# Interface mutations in a minibinder against a DUF5659 domain-containing protein

The target was a bacterial DUF5659 domain-containing protein.

Target sequence: MKSIKQVLKNFNPVEDKYISRDFQAFGIWLAEEMEDYKNRGMWIRLAKINHRSILEKCLSFVKDSNADNKIALFLWKLKQLKTENAKTSDKDNKK

Starting binder sequence: QPPYFDSIGEFMLYLMEDDGGEPVEFDEELFEFFQIAFKPKYEDEVSKRLNKALKNLPKDASKKEVVKVWKKVVLEVKKENQ

Computed backbone of the complex, before any changes:
Amino acid sequence: MKSIKQVLKNFNPVEDKYISRDFQAFGIWLAEEMEDYKNRGMWIRLAKINHRSILEKCLSFVKDSNADNKIALFLWKLKQLKTENAKTSDKDNKK
Amino acid sequence: QPPYFDSIGEFMLYLMEDDGGEPVEFDEELFEFFQIAFKPKYEDEVSKRLNKALKNLPKDASKKEVVKVWKKVVLEVKKENQ
């Protein structure tokens, strides 16, 4: 497994503010871990709009599975986790 | 301008996106359709038929209507390749 540091070394670390946001490097790293580099634009977008911790949970879940369709499982798990956060807020039966 | 998607993953993200319309409920049934569609033997044909079918929808078609089209496309491709 390649580290975030290794991914950052492979890209020219420019001083441009837009590149310093980490989400591009993390998104590319996710695309490689998912063996889906051709769709790296999607993975970068996911890294931009989601907290890293939730995406790492999805990655871990997928890696522990025997699913043939890891991309679908990742995206579904991501939606499930986001729904659980909203459900917890809505299920606030105040005591 | 009808929606167009480069891949099944981009389409799945579109359904997950909060654009102010009615949210799409990702239940087990919808997940099963995506699991089928991501299989290599179905993926290209499903993507092609999805984009073609979406051209026939009104520009203001709801995501719920889009999901109906999606499910129909996936079932047709699966049936034809069994």

All structures and effects on binding were computed predictions, not measurements.

## Binder helices 1 and 2 and nearby loops

The first trial introduced S7T, G9R, F31Y and K39S into the starting binder, which could not be placed reliably on the target and so had no assignable contacts. Predicted binding by this variant trailed that of the starting design, which remained the current lead. The variant's placement was also uncertain, leaving no contacts to explain the decline.

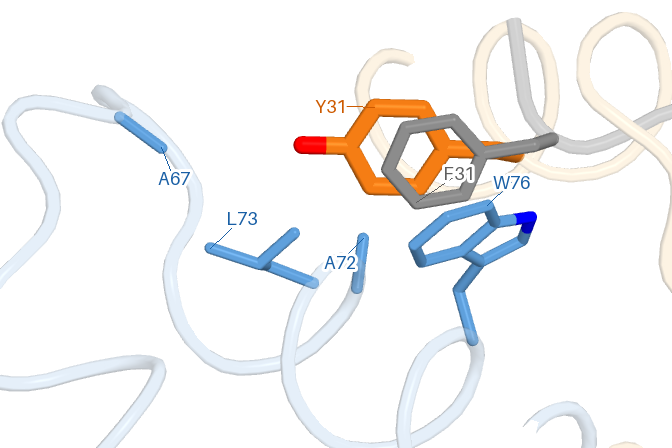
F31Y is shown with target Ala67, Ala72, Leu73 and Trp76, with the old side chain in gray, the new one in orange and target residues in blue. In every panel, a dashed line is a polar contact in that particular model; the text goes by what most predictions agree on, which may be fewer bonds.

The second trial combined the loop mutations S7T and V24W with L13W in helix 1, again at positions without known contacts. With these in place, predicted binding fell. No dependable binding geometry emerged, and the loss could not be traced to any one mutation.

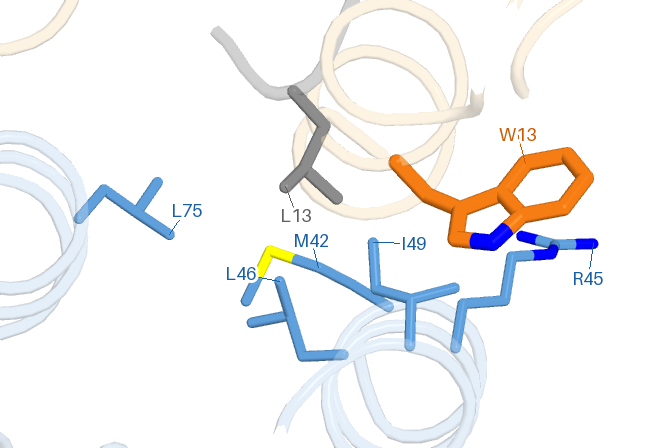
L13W is shown with target Met42, Arg45, Leu46, Ile49 and Leu75.

The third trial made F31M alone, replacing a helix 2 phenylalanine whose partners were undefined. The predicted affinity moved upward, and the variant became the current lead. The binder now adopted a well-defined position, with Met31 resting against target Ala72 and Trp76. A flexible, nonpolar methionine probably fitted this surface more easily than a rigid ring.

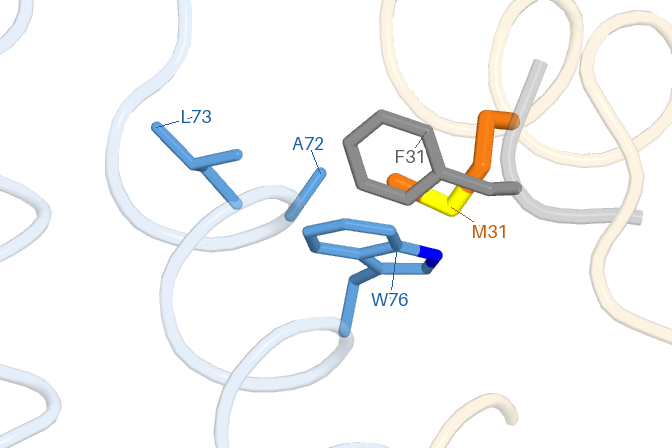
F31M is shown with target Ala72, Leu73 and Trp76.

The fourth trial paired P3F with M12Q. Binder Pro3 lay in a loop without persistent target contacts, whereas Met12 in helix 1 touched target Ala72, Leu75 and Trp76. Tighter binding was computed for the pair, and both were carried forward. Gln12 gave up the Trp76 contact but kept the others and formed a hydrogen bond to the backbone of target Ala72. This bond may have helped anchor helix 1, although a contribution from Phe3, which found no lasting partner, could not be excluded.

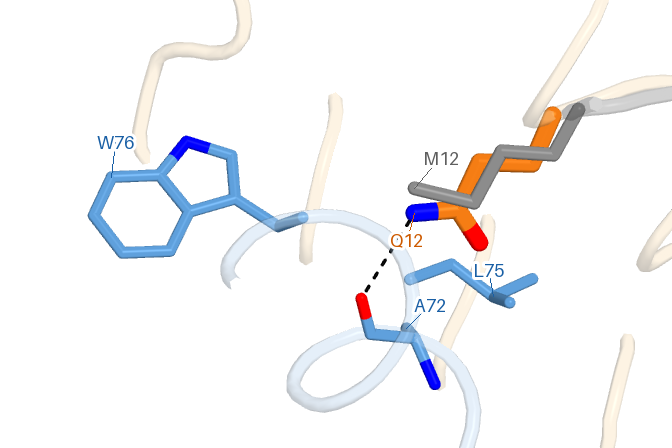
M12Q is shown with target Ala72, Leu75 and Trp76.

The fifth trial combined the reversal Q12M with F38P and D44K. Binder Gln12 supplied the hydrogen bond just described, Phe38 in helix 2 lay against target Asn69, Ile71 and Ala72, and Asp44 in helix 3 formed a salt bridge with target Lys38. The computed verdict was greatly reduced binding, and the mutations were discarded. The binder no longer had a reliable placement. Besides removing the bonding amide, the mutations may have distorted helix 2 through proline and set one lysine against another.

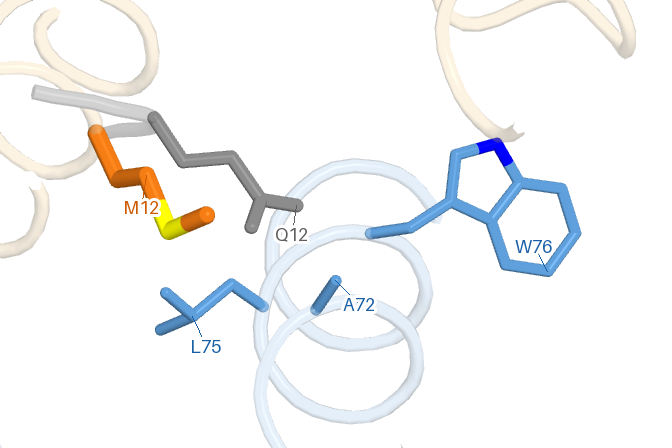
Q12M is shown with target Ala72, Leu75 and Trp76.

The sixth trial introduced Q1N and E10D. Binder Gln1 made no sustained contact, while Glu10 in helix 1 touched target Met42 and formed a salt bridge with target Arg45. Predicted binding surpassed that of the current lead, and both mutations were kept. Asp10 preserved both interactions, and Asn1 remained unengaged. The shorter acid may have held the salt bridge with less loss of side-chain freedom, but the contacts themselves did not explain the gain.

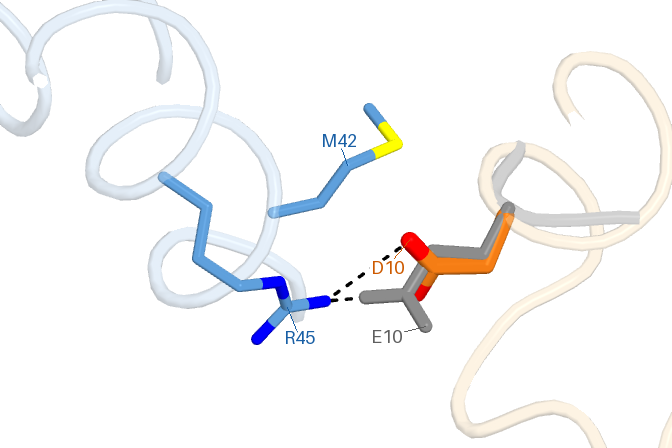
E10D is shown with target Met42 and Arg45.

The seventh trial made M16L in helix 1. Binder Met16 lay across target Leu75, Trp76 and Lys79, and its backbone was hydrogen bonded to that lysine. With leucine in place, predicted binding fell sharply, so methionine was retained. Leu16 still reached Leu75 and Lys79 but lost both the Trp76 contact and the hydrogen bond. Hydrophobic character alone was apparently insufficient at a site that suited the longer, unbranched methionine.

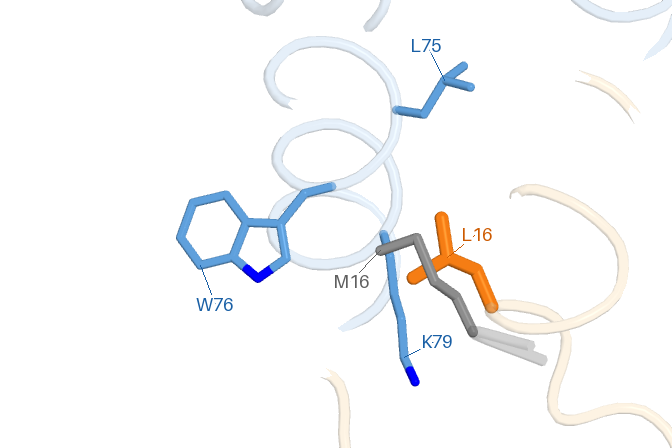
M16L is shown with target Leu75, Trp76 and Lys79.

## Binder helix 2 opposite target Asn69, Ile71 and Ala72

The eighth trial combined Q35A, S47Q and W70F. Binder Gln35 in helix 2 touched target Asn69, whereas Ser47 in helix 3 and Trp70 in helix 4 had no consistent target partners. Under these mutations, the modelled affinity moved upward, and all three entered the current lead. Ala35 still met Asn69, suggesting that a long polar side chain was unnecessary there. Gln47 and Phe70 gained no stable contacts, and the source of the improvement remained unresolved.

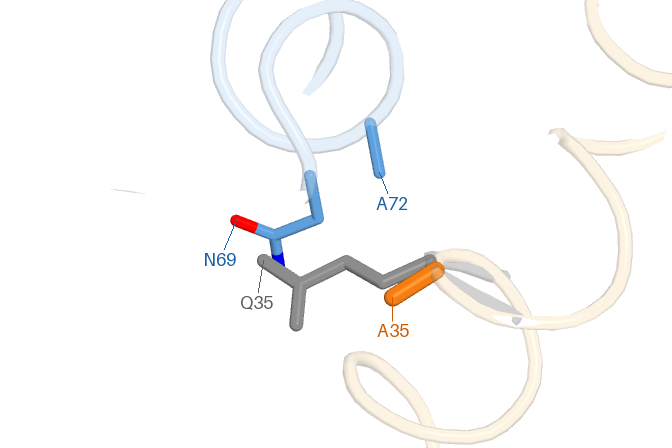
Q35A is shown with target Asn69 and Ala72.

The ninth trial made F38I, replacing a binder ring that by then rested on target Ile71 and Ala72. Much weaker binding was computed, and Phe38 stayed. Ile38 touched target Asn69 and Ile71 but no longer reached Ala72. Isoleucine branches close to the backbone, which may have limited its reach and suited the helix less well.

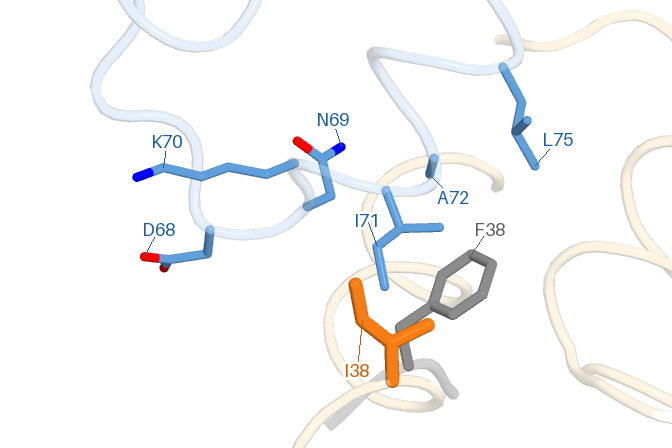
F38I is shown with target residues including Asn69, Ile71 and Ala72.

## The target surface from Asp36 to Leu46

The tenth trial paired G9L with E43Y. Binder Gly9 in helix 1 only grazed target Met42 and Leu75. Binder Glu43 in helix 3 formed a salt bridge with target Lys38 and a hydrogen bond with target Asn39, while lying near the like-charged target Asp36. The predicted verdict was severely reduced binding, and neither mutation was kept. The complex lost its defined arrangement, plausibly through crowding at position 9, loss of the glutamate's polar interactions, or both.

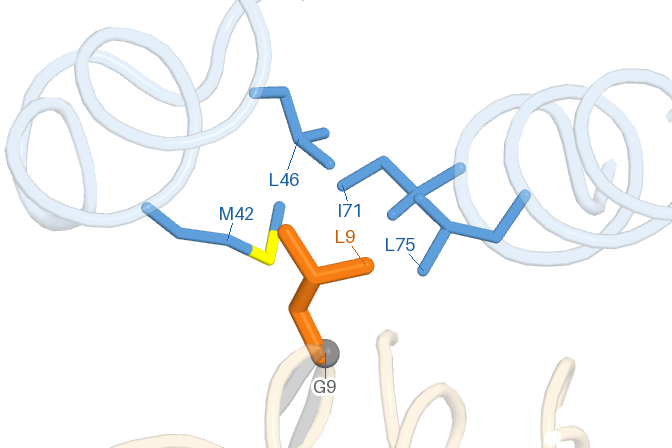
G9L is shown with target Met42, Leu46, Ile71 and Leu75, with the variant superimposed on the earlier design's pose.

The eleventh trial introduced G9I and D10F, replacing the same glycine and the aspartate that engaged target Met42 and Arg45. Predicted binding trailed that of the current lead, which was retained. Ile9 contacted target Met42, Trp43 and Leu75, and Phe10 lay against Met42 and Arg45 without a salt bridge. Elsewhere, binder Leu13 lost contact with target Leu46, and binder Met16 lost its backbone hydrogen bond to target Lys79. The added bulk may have shifted helix 1, gaining local packing at the expense of other interactions.

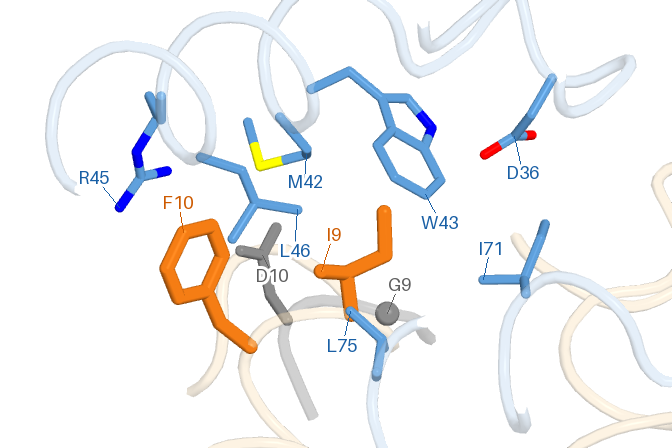
G9I and D10F are shown with target residues including Met42, Trp43, Arg45, Leu46 and Leu75.

## The target helix from Ile71 to Lys79 and its surroundings

The twelfth trial combined E28D, F38M, K48R and N56K. Of the binder residues replaced, only Phe38 engaged the target consistently, at Ile71 and Ala72. With these mutations in place, predicted binding rose, and all four were carried forward. Met38 kept both contacts, while the other new residues made no lasting ones. Like phenylalanine, and unlike isoleucine or proline, methionine may have offered enough reach without constraining the backbone, although its share of the gain was not isolated.

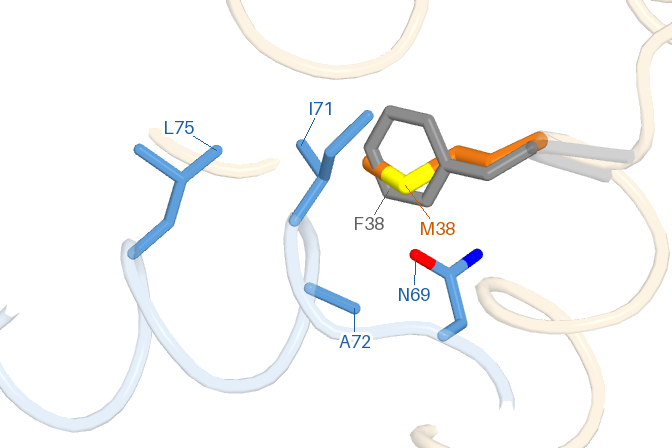
F38M is shown with target Asn69, Ile71, Ala72 and Leu75.

The thirteenth trial introduced M16D, M31W and E43N. Binder Met16 covered target Leu75, Trp76 and Lys79, Met31 met target Ala72 and Trp76, and Glu43 bonded with target Lys38 and Asn39. The predicted affinity moved steeply downward, and the current lead was unchanged. No trustworthy placement remained. A charge against nonpolar surface, an oversized ring at position 31 and a lost salt bridge were all plausible causes.

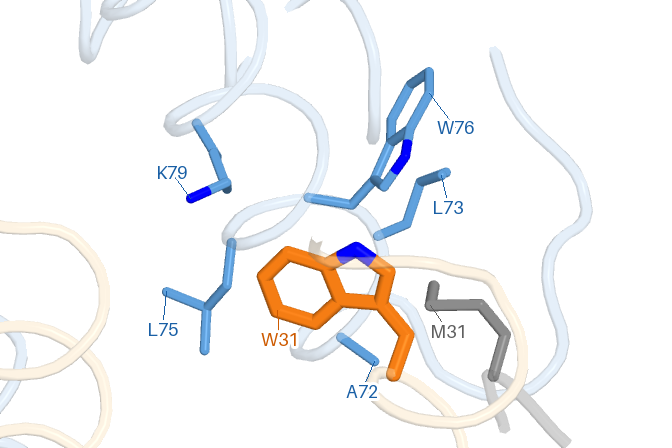
M31W is shown with target Ala72, Leu73, Leu75, Trp76 and Lys79.

The fourteenth trial made M16N and M31V, replacing both binder methionines that touched target Trp76. Far weaker binding was computed, and the pair was dropped. The binder's position became uncertain, so new contacts could not be assigned. Polar asparagine and short, branched valine probably failed to cover the surface around the tryptophan, though their effects could not be separated.

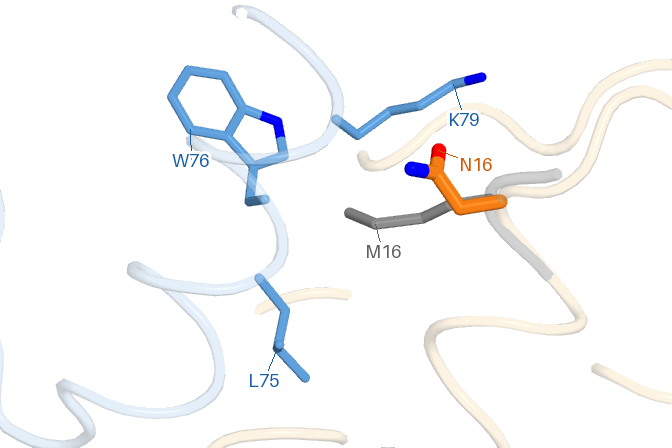
M16N is shown with target Leu75, Trp76 and Lys79, with the variant superimposed on the earlier design's pose.

The fifteenth trial combined G9R, E17A and D44E. Binder Gly9 lightly brushed target Met42 and Leu75, Glu17 lay in a loop without a regular partner, and Asp44 paired with target Lys38. The computed verdict was strongly reduced binding, and none was adopted. The variant could not be positioned with confidence. Because D44E preserved the charge and Glu17 had no lasting contact to lose, crowding by Arg9 was a reasonable but unproven explanation.

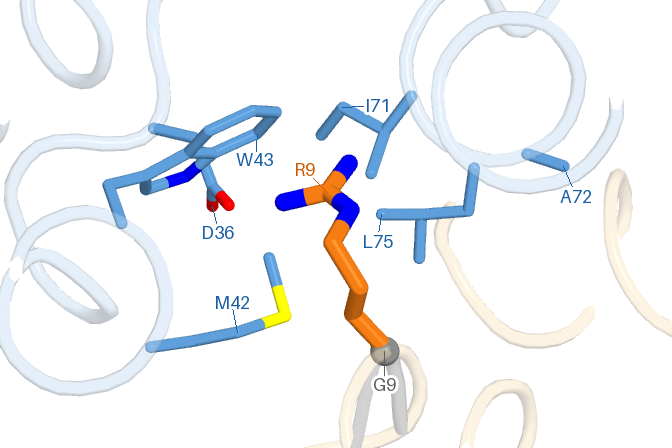
G9R is shown with target residues including Met42, Trp43, Ile71 and Leu75, with the variant superimposed on the earlier design's pose.

The sixteenth trial paired Q12S with F26W. Binder Gln12 touched target Ala72 and Leu75 and hydrogen bonded to the Ala72 backbone, while the binder loop residue Phe26 made glancing contact with target Trp76. Predicted binding fell far behind that of the current lead, and both mutations were discarded. The complex again lacked a reliable geometry. Serine may have been too short to maintain the hydrogen bond, or the larger ring may have crowded target Trp76.

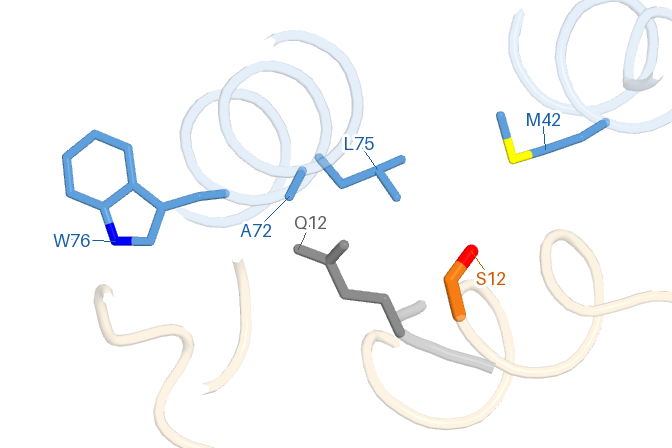
Q12S is shown with target Met42, Ala72, Leu75 and Trp76.

## The complete interface

The best design came from the twelfth trial and was predicted to bind far better than the starting binder, with a confidently modelled interface. It carried Q1N, P3F, E10D, M12Q, E28D, F31M, Q35A, F38M, S47Q, K48R, N56K and W70F.

Final binder sequence: NPFYFDSIGDFQLYLMEDDGGEPVEFDDELMEFFAIAMKPKYEDEVQRRLNKALKKLPKDASKKEVVKVFKKVVLEVKKENQ

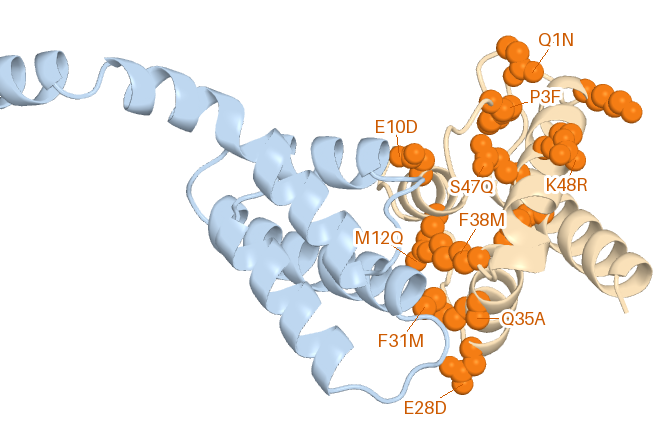
The whole final complex is shown with the target in pale blue, the binder in pale orange and side chains that differ from the start as orange spheres.

The predictions favored flexible, nonpolar side chains against the target helix bearing Ile71, Ala72, Leu75 and Trp76. Single mutations gave the clearest evidence: methionine was preferred to phenylalanine at binder position 31 and strongly preferred to leucine at position 16. Position 38 accommodated phenylalanine or methionine, both of which reached target Ile71 and Ala72. Binder Leu13 extended the nonpolar face across target Met42, Leu46 and Leu75, and a small alanine sufficed at position 35, opposite target Asn69.

Around this face, the favored design supplied matched polar partners. Binder Gln12 hydrogen bonded to the backbone of target Ala72, and binder Ser7 rested against target Asn39. Acidic binder residues met the target's positive charges, Asp10 pairing with Arg45, Asp18 with Lys79, and both Glu43 and Asp44 with Lys38.

The predictions argued most directly against the branched replacements leucine at binder position 16 and isoleucine at position 38. With less certainty, because the mutations came in groups, they also disfavored bulky residues in place of Gly9, serine at position 12, short polar residues at position 16, proline in helix 2, and removal of the acids at positions 10, 43 and 44.